The target was a bacterial DUF2188 domain-containing protein.

Target sequence: MAEKKPAVHTVPNKDGGWDNKQDGKTISHHPTKAAAEESGRRAAKQDKTEHRIHNKDGKISNANSYGNDPIPPKDKN

Starting antibody Fv, numbered sequentially along each chain: VH: QVQLVQSGAEVKKPGASVKVSCKGSGYNIKRRTTHWVRQAPGQRLEWIGEIFAKFDMIRYNQKFKGRVTLTVDISASTAYMELSSLRSEDTAVYYCARLSFKGSGFDIWGQGTLVTVSS VL: DVVMTQSPLSLPVTPGEPASISCRSSQSLLDSDGYNALNWYLQKPGQSPQLLIWGASNRFSGVPDRFSGSGSGTDFTLKISRVEAEDVGVYYCMQTAEYPFTFGQGTKVEIK

The predicted pose of the binder on its target:
Amino acid sequence: MAEKKPAVHTVPNKDGGWDNKQDGKTISHHPTKAAAEESGRRAAKQDKTEHRIHNKDGKISNANSYGNDPIPPKDKN
Amino acid sequence: QVQLVQSGAEVKKPGASVKVSCKGSGYNIKRRTTHWVRQAPGQRLEWIGEIFAKFDMIRYNQKFKGRVTLTVDISASTAYMELSSLRSEDTAVYYCARLSFKGSGFDIWGQGTLVTVSS
Amino acid sequence: DVVMTQSPLSLPVTPGEPASISCRSSQSLLDSDGYNALNWYLQKPGQSPQLLIWGASNRFSGVPDRFSGSGSGTDFTLKISRVEAEDVGVYYCMQTAEYPFTFGQGTKVEIK
């Protein structure tokens, strides 16, 4: 049985652009929110975990799960 | 020392392809986005595309519609740009560059590779 | 595509004098978080471009403080408070707010 991997968080970077973070580590940096969201989505799909998108104020604006989801299609993309 | 070193100049005929290499050292190329930019003689810089190898993310400027392919050989720390169906207007210096973690600038550039397309 | 327009395209200067370069975008470069996705580069003769300013106003590491950037939205300015001989080259603005990333035409700064 597989343990659930840490969620991927797409967050604004205070120095501009957007970061994806997982387990407290920055795993990628992108110039636009859209590019960071796509990268974060791919990371979450690879790890079969949640993808959470944060606003600049720290609030979560969107969340998606790519884990053991039985609903068709099993992978939303 | 962080650097990007590109392959040498190329002379090609129209219709041929060129593959430019860009070897990154001093950092993990898998975890950084590599961009490609070109500059024709006397012209502005023109963005070609980007590749982020860790998550298989590739974006192309639509202007190069199906003629450009970006790849990364992670084990060799080398990015590649291949441009096919070359035309004389593709004569340019081609640069690779690394996306900075501070903002969205390109903080490290390769030295450039001149590609000349002539009959 | 976002169109970037620089002025002037040619800027002869006397060493020690100030220089000012304008960059305008066809649409706002402010992202949803108030960040201006505008960078400035200098391409010295025979060299690759080098990053000077990111986020419209932030000097990149090692860039002298005589360089400053300002502006927001669609109108941006690069200033050199006292031009030195080593500052000659072509200055480019670049937007990263939307794909494809686009550059201005360049402003050639040269000693007169």

All structures and binding outcomes were predicted by computation, and none was measured.

## Heavy-chain Phe101 to arginine

Against the starting design, the variant with arginine in place of heavy-chain Phe101 won on predicted affinity and became the baseline. This CDR-H3 phenylalanine had rested against target His29, whereas arginine only grazed target Asn13, Thr26 and His29. Nearby, heavy-chain Gly103 gained a backbone-to-backbone hydrogen bond with target Gly16. The benefit may have come from a better-seated loop or a more polar side chain.

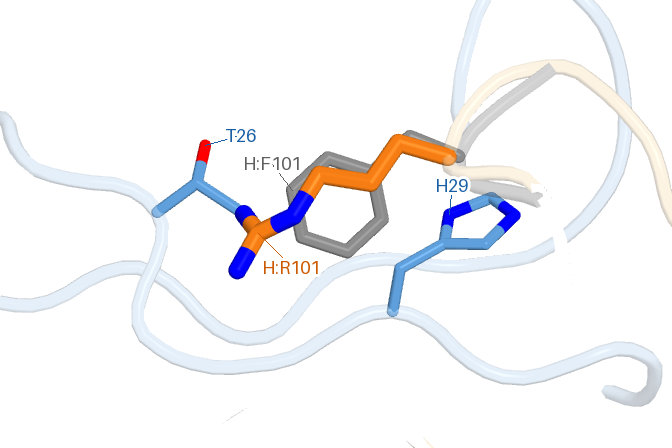
Arginine (orange) in place of heavy-chain Phe101 (gray), with target Thr26 and His29 (blue). In every panel, a dashed line is a polar contact in that particular model; the discussion ignores those that don't recur across predictions.

## Heavy-chain Phe52 to tyrosine

Once tyrosine stood in place of heavy-chain Phe52 in CDR-H2, predicted affinity was much lower. The ring still lay against target Ser28 and His30, but heavy-chain Phe55 lost contact with target Ile27, and the heavy-chain Asp56 backbone lost its hydrogen bond to target Arg42. Accommodating the added hydroxyl probably displaced the loop.

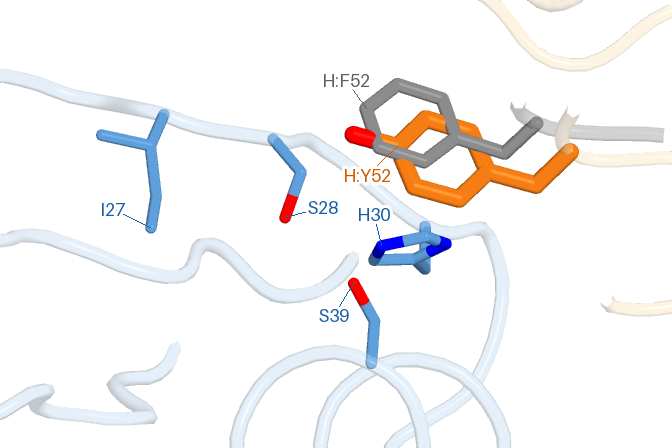
Tyrosine in place of heavy-chain Phe52, with target Ile27, Ser28, His30 and Ser39.

## Heavy-chain Leu99 to phenylalanine

Phenylalanine in place of heavy-chain Leu99 yielded a binder predicted to grip the target less firmly than the baseline. Both CDR-H3 side chains met target His29, His30 and Pro31. Although new packing appeared elsewhere, heavy-chain Phe55, Asp56 and Lys102 lost their respective contacts with target Ile27, Arg42 and Asp15, suggesting that the bulkier ring shifted the interface.

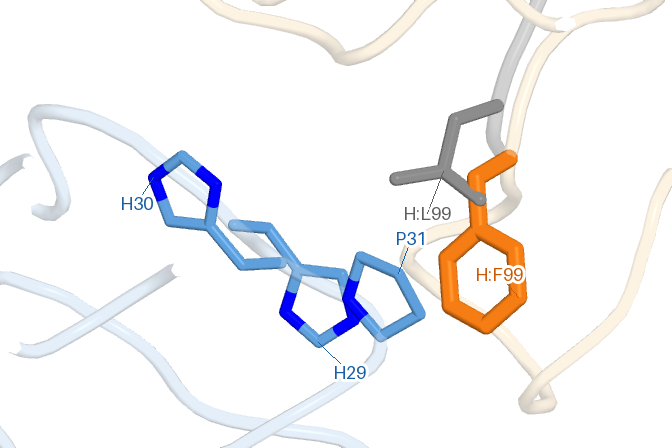
Phenylalanine in place of heavy-chain Leu99, with target His29, His30 and Pro31.

## Heavy-chain Ser100 to tyrosine

Benchmarked against the baseline, the variant with tyrosine in place of heavy-chain Ser100 ranked lower for predicted binding. Either residue at this CDR-H3 position merely brushed target His29, so the contacts did not explain the decline.

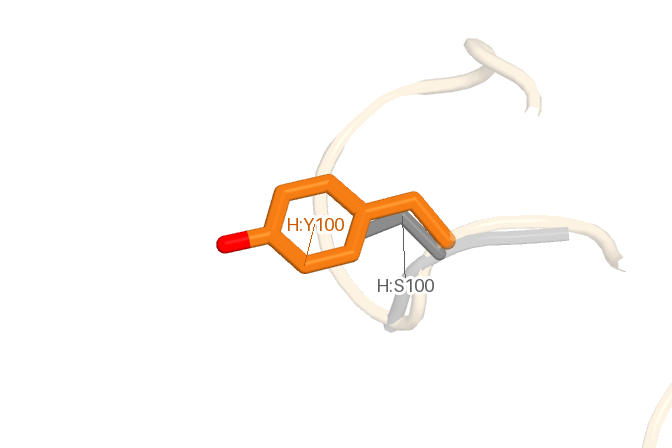
Tyrosine in place of heavy-chain Ser100, with no target residue near enough to be drawn.

## Light-chain Asp33 to glutamine

With glutamine in place of light-chain Asp33, modelled affinity appeared higher, and the edit was carried forward. The CDR-L1 aspartate had touched target Pro12 and Lys56, bonding to the latter through its own backbone. Glutamine kept the Pro12 contact and instead hydrogen-bonded to the backbone of target Gly17. The reach of its neutral amide plausibly outweighed several lost heavy-chain contacts, including the Gly103 bond to target Gly16.

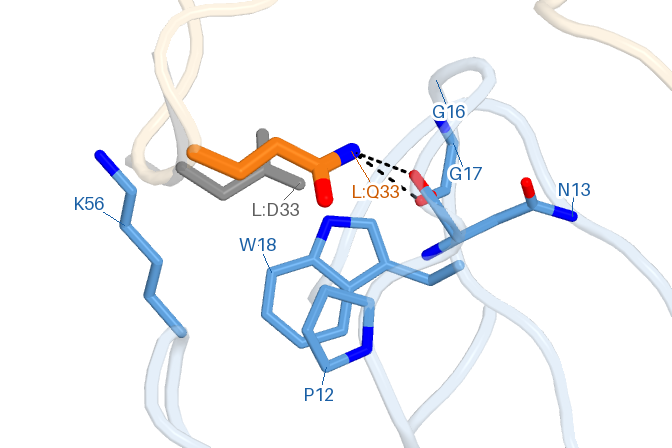
Glutamine in place of light-chain Asp33, with target Pro12, Gly17 and Lys56.

## Heavy-chain Thr33 to glutamate

Against the baseline, the variant with glutamate in place of heavy-chain Thr33 lost heavily on predicted affinity. The CDR-H1 threonine had only skimmed target His29. The variant could not be placed reliably on the target, leaving no contacts from which to explain the loss.

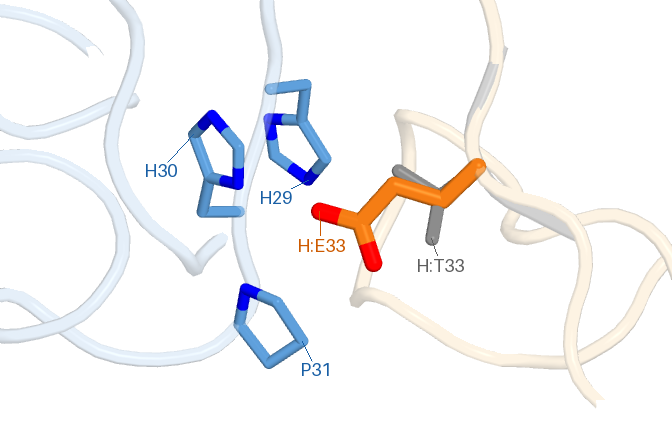
Glutamate in place of heavy-chain Thr33, superimposed on the baseline's pose, with target His29, His30 and Pro31.

## Light-chain Gln33 to leucine

Once leucine was in place of light-chain Gln33, computed affinity was lower. Leucine nestled against target Pro12, Trp18 and Lys56, but its hydrocarbon side chain could not hydrogen-bond to target Gly17. Light-chain Tyr99 also lost contact with target Ala35. A polar link to the backbone therefore seemed more useful here than added hydrophobic contact.

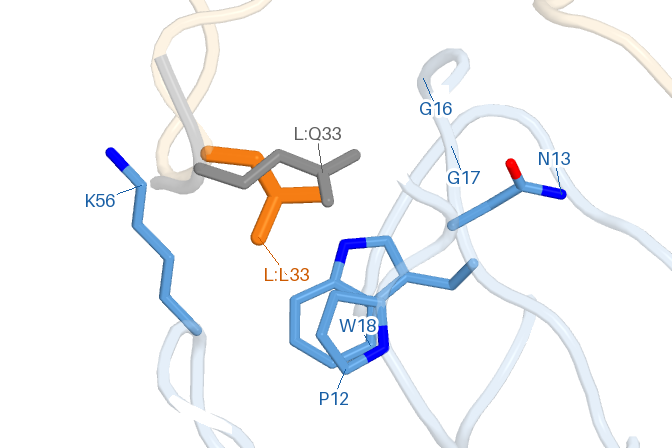
Leucine in place of light-chain Gln33, with target Pro12, Gly17, Trp18 and Lys56.

## Heavy-chain Phe55 to tyrosine

Tyrosine in place of heavy-chain Phe55 yielded a binder expected to hold the target about as firmly as the baseline, and it was not retained. The CDR-H2 phenylalanine had contacted target Ile27, Ser28 and Ala43. Tyrosine exchanged Ser28 for the helical Arg42 and Gln46, and its backbone bonded to Arg42, while light-chain Tyr99 parted from target Ala35. These changes may have cancelled out.

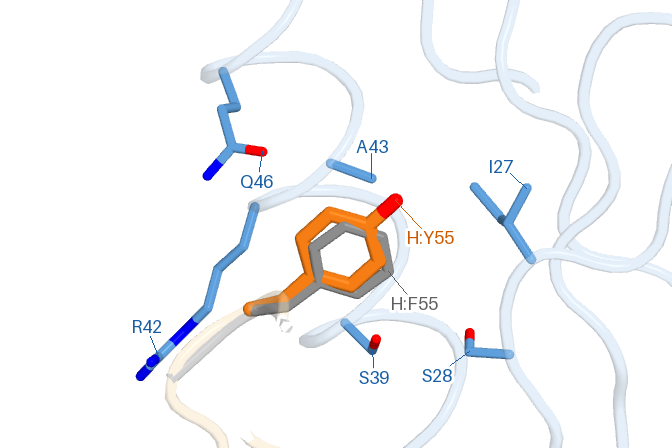
Tyrosine in place of heavy-chain Phe55, with target Ile27, Ser28, Arg42, Ala43 and Gln46.

## Heavy-chain Arg101 to tyrosine

Benchmarked against the baseline, the variant with tyrosine in place of heavy-chain Arg101 ranked about equally for predicted binding, and arginine stayed. Tyrosine leaned on target His29, as the original phenylalanine had, where arginine made only glancing contact. Closer packing on this histidine apparently offered no net advantage.

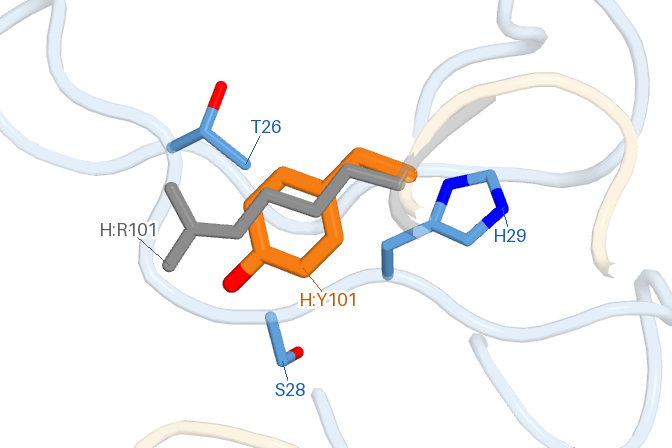
Tyrosine in place of heavy-chain Arg101, with target Thr26, Ser28 and His29.

## Heavy-chain Leu99 to isoleucine

With isoleucine in place of heavy-chain Leu99, modelled affinity appeared far lower than the baseline's. Isoleucine kept target Pro31 but lost His29. CDR-H2 contacts also rearranged, with heavy-chain Phe55 leaving target Ile27 and Ser28 for Arg42, and heavy-chain Asp56 losing its bond to that arginine. Together with the phenylalanine result, this suggested that leucine's shape mattered beyond its hydrophobicity, since isoleucine differs only by branching nearer the backbone.

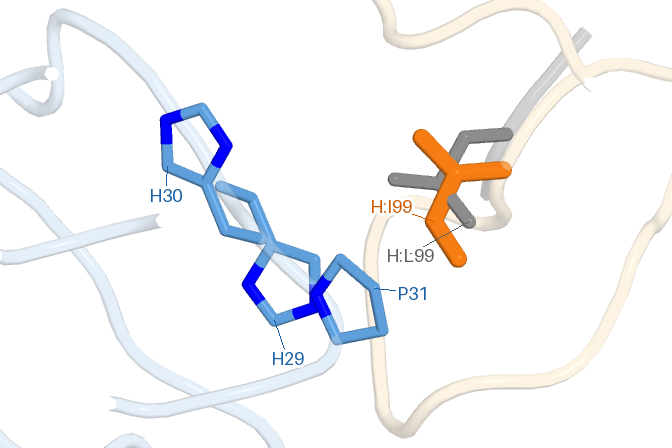
Isoleucine in place of heavy-chain Leu99, with target His29, His30 and Pro31.

## Heavy-chain Lys54 to tyrosine

Against the baseline, the variant with tyrosine in place of heavy-chain Lys54 lost on predicted affinity. The CDR-H2 lysine had lightly touched target Ile27 and Gln46, and tyrosine grazed only Ile27. Neighbouring heavy-chain Phe55 traded target Ser28 for Arg42. A rigid ring may have suited this margin less well than flexible lysine, though the evidence was thin.

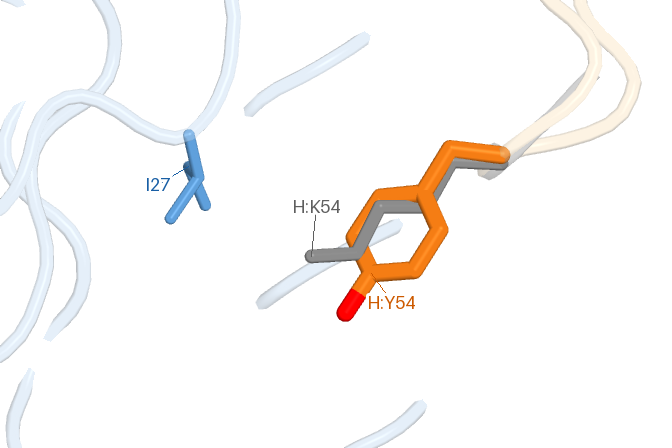
Tyrosine in place of heavy-chain Lys54, with target Ile27.

## Heavy-chain Phe52 to proline

Once proline stood in place of heavy-chain Phe52, predicted affinity fell sharply. Phenylalanine had covered target Ser28, whereas proline made no lasting contact, and heavy-chain Phe55 lost Ser28 as well. Besides removing the aromatic surface, proline may have distorted the loop by constraining its backbone.

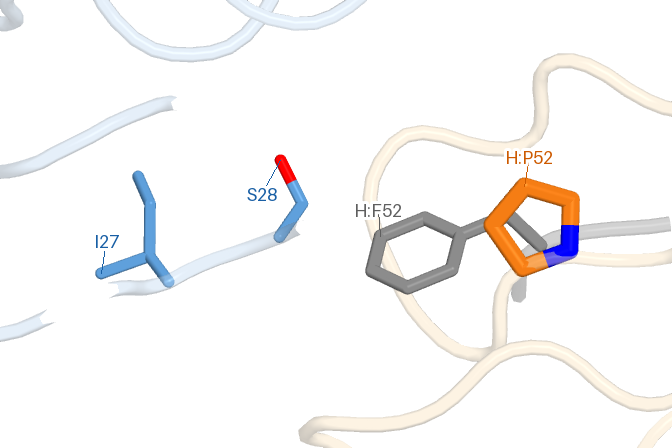
Proline in place of heavy-chain Phe52, with target Ile27 and Ser28.

## Heavy-chain Phe55 to valine

Valine in place of heavy-chain Phe55 yielded a binder predicted to grip more firmly, which became the baseline. Valine gave up target strand residues Ile27 and Ser28 and sat against helix residues Ser39, Arg42 and Ala43, its backbone bonding to Arg42. Heavy-chain Phe52 regained target His30, and the light-chain Ser32 backbone bonded to target Lys56. The compact side chain probably let the antibody settle better against the helix.

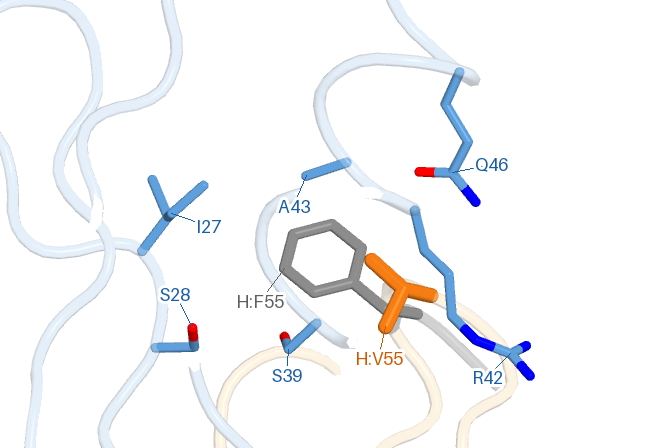
Valine in place of heavy-chain Phe55, with target Ile27, Ser28, Ser39, Arg42 and Ala43.

## Heavy-chain Thr33 to glutamate alongside Val55

Benchmarked against the new baseline, glutamate in place of heavy-chain Thr33 ranked about equally for predicted binding and was not kept. Threonine had only brushed target His29 and His30, whereas glutamate packed against His30 and hydrogen-bonded to it. Heavy-chain Arg59 gained target Ala34, but heavy-chain Met57 lost target Arg42 and heavy-chain Arg101 lost target His29, perhaps offsetting the gains. Only heavy-chain Val55 distinguished this variant from the earlier glutamate variant, so the edit's effect seemed to depend on context.

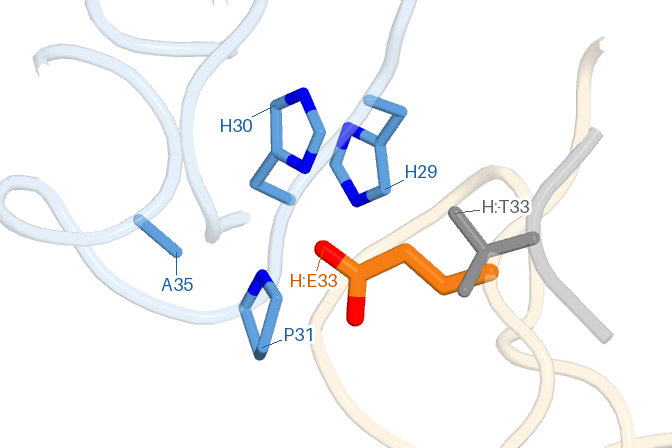
Glutamate in place of heavy-chain Thr33, with target His29, His30, Pro31 and Ala35.

## Heavy-chain Val55 to tryptophan

With tryptophan in place of heavy-chain Val55, modelled affinity appeared much lower. Tryptophan kept valine's contacts, added target Ile27 and Ser28, and hydrogen-bonded to target Gln46, while the heavy-chain Lys54 backbone lost its bond to that glutamine. The contacts alone hardly explained so large a decline, but the bulky indole may have strained the fit.

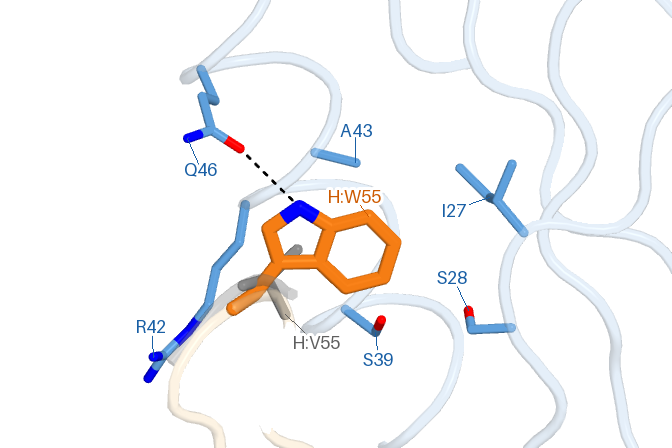
Tryptophan in place of heavy-chain Val55, with target Ile27, Ser28, Arg42 and Gln46.

## The final design and the target's preferences

The best design carried heavy-chain Arg101 and Val55 with light-chain Gln33. It ranked far above the start for predicted binding, and its interface was modelled with confidence.

Final sequence: VH: QVQLVQSGAEVKKPGASVKVSCKGSGYNIKRRTTHWVRQAPGQRLEWIGEIFAKVDMIRYNQKFKGRVTLTVDISASTAYMELSSLRSEDTAVYYCARLSRKGSGFDIWGQGTLVTVSS VL: DVVMTQSPLSLPVTPGEPASISCRSSQSLLDSQGYNALNWYLQKPGQSPQLLIWGASNRFSGVPDRFSGSGSGTDFTLKISRVEAEDVGVYYCMQTAEYPFTFGQGTKVEIK

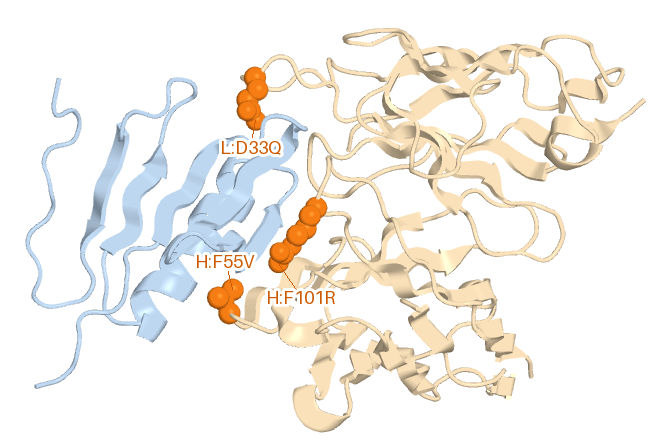
The final complex, with the target pale blue, the binder pale orange and the side chains that differ from the start as orange spheres.

The predictions favored an interface centred on heavy-chain Phe52, against target Ser28 and His30, and heavy-chain Leu99, against target His29 and Pro31. Around these, they preferred a compact hydrophobic residue at heavy-chain 55 facing the target helix, and an amide at light-chain 33 able to reach the backbone of target Gly17. Heavy-chain 101 accepted arginine or tyrosine, both polar at the tip. Heavy-chain Met57 and Gly103 and the light-chain aromatics also contacted the target but were never varied.

The models disfavored tyrosine or proline at heavy-chain 52, phenylalanine or isoleucine at heavy-chain 99, tryptophan at heavy-chain 55, tyrosine at heavy-chain 54 or 100, and leucine at light-chain 33. Glutamate at heavy-chain 33 was at best neutral. Overall, the predictions favored matched shape and well-placed polar groups over added bulk.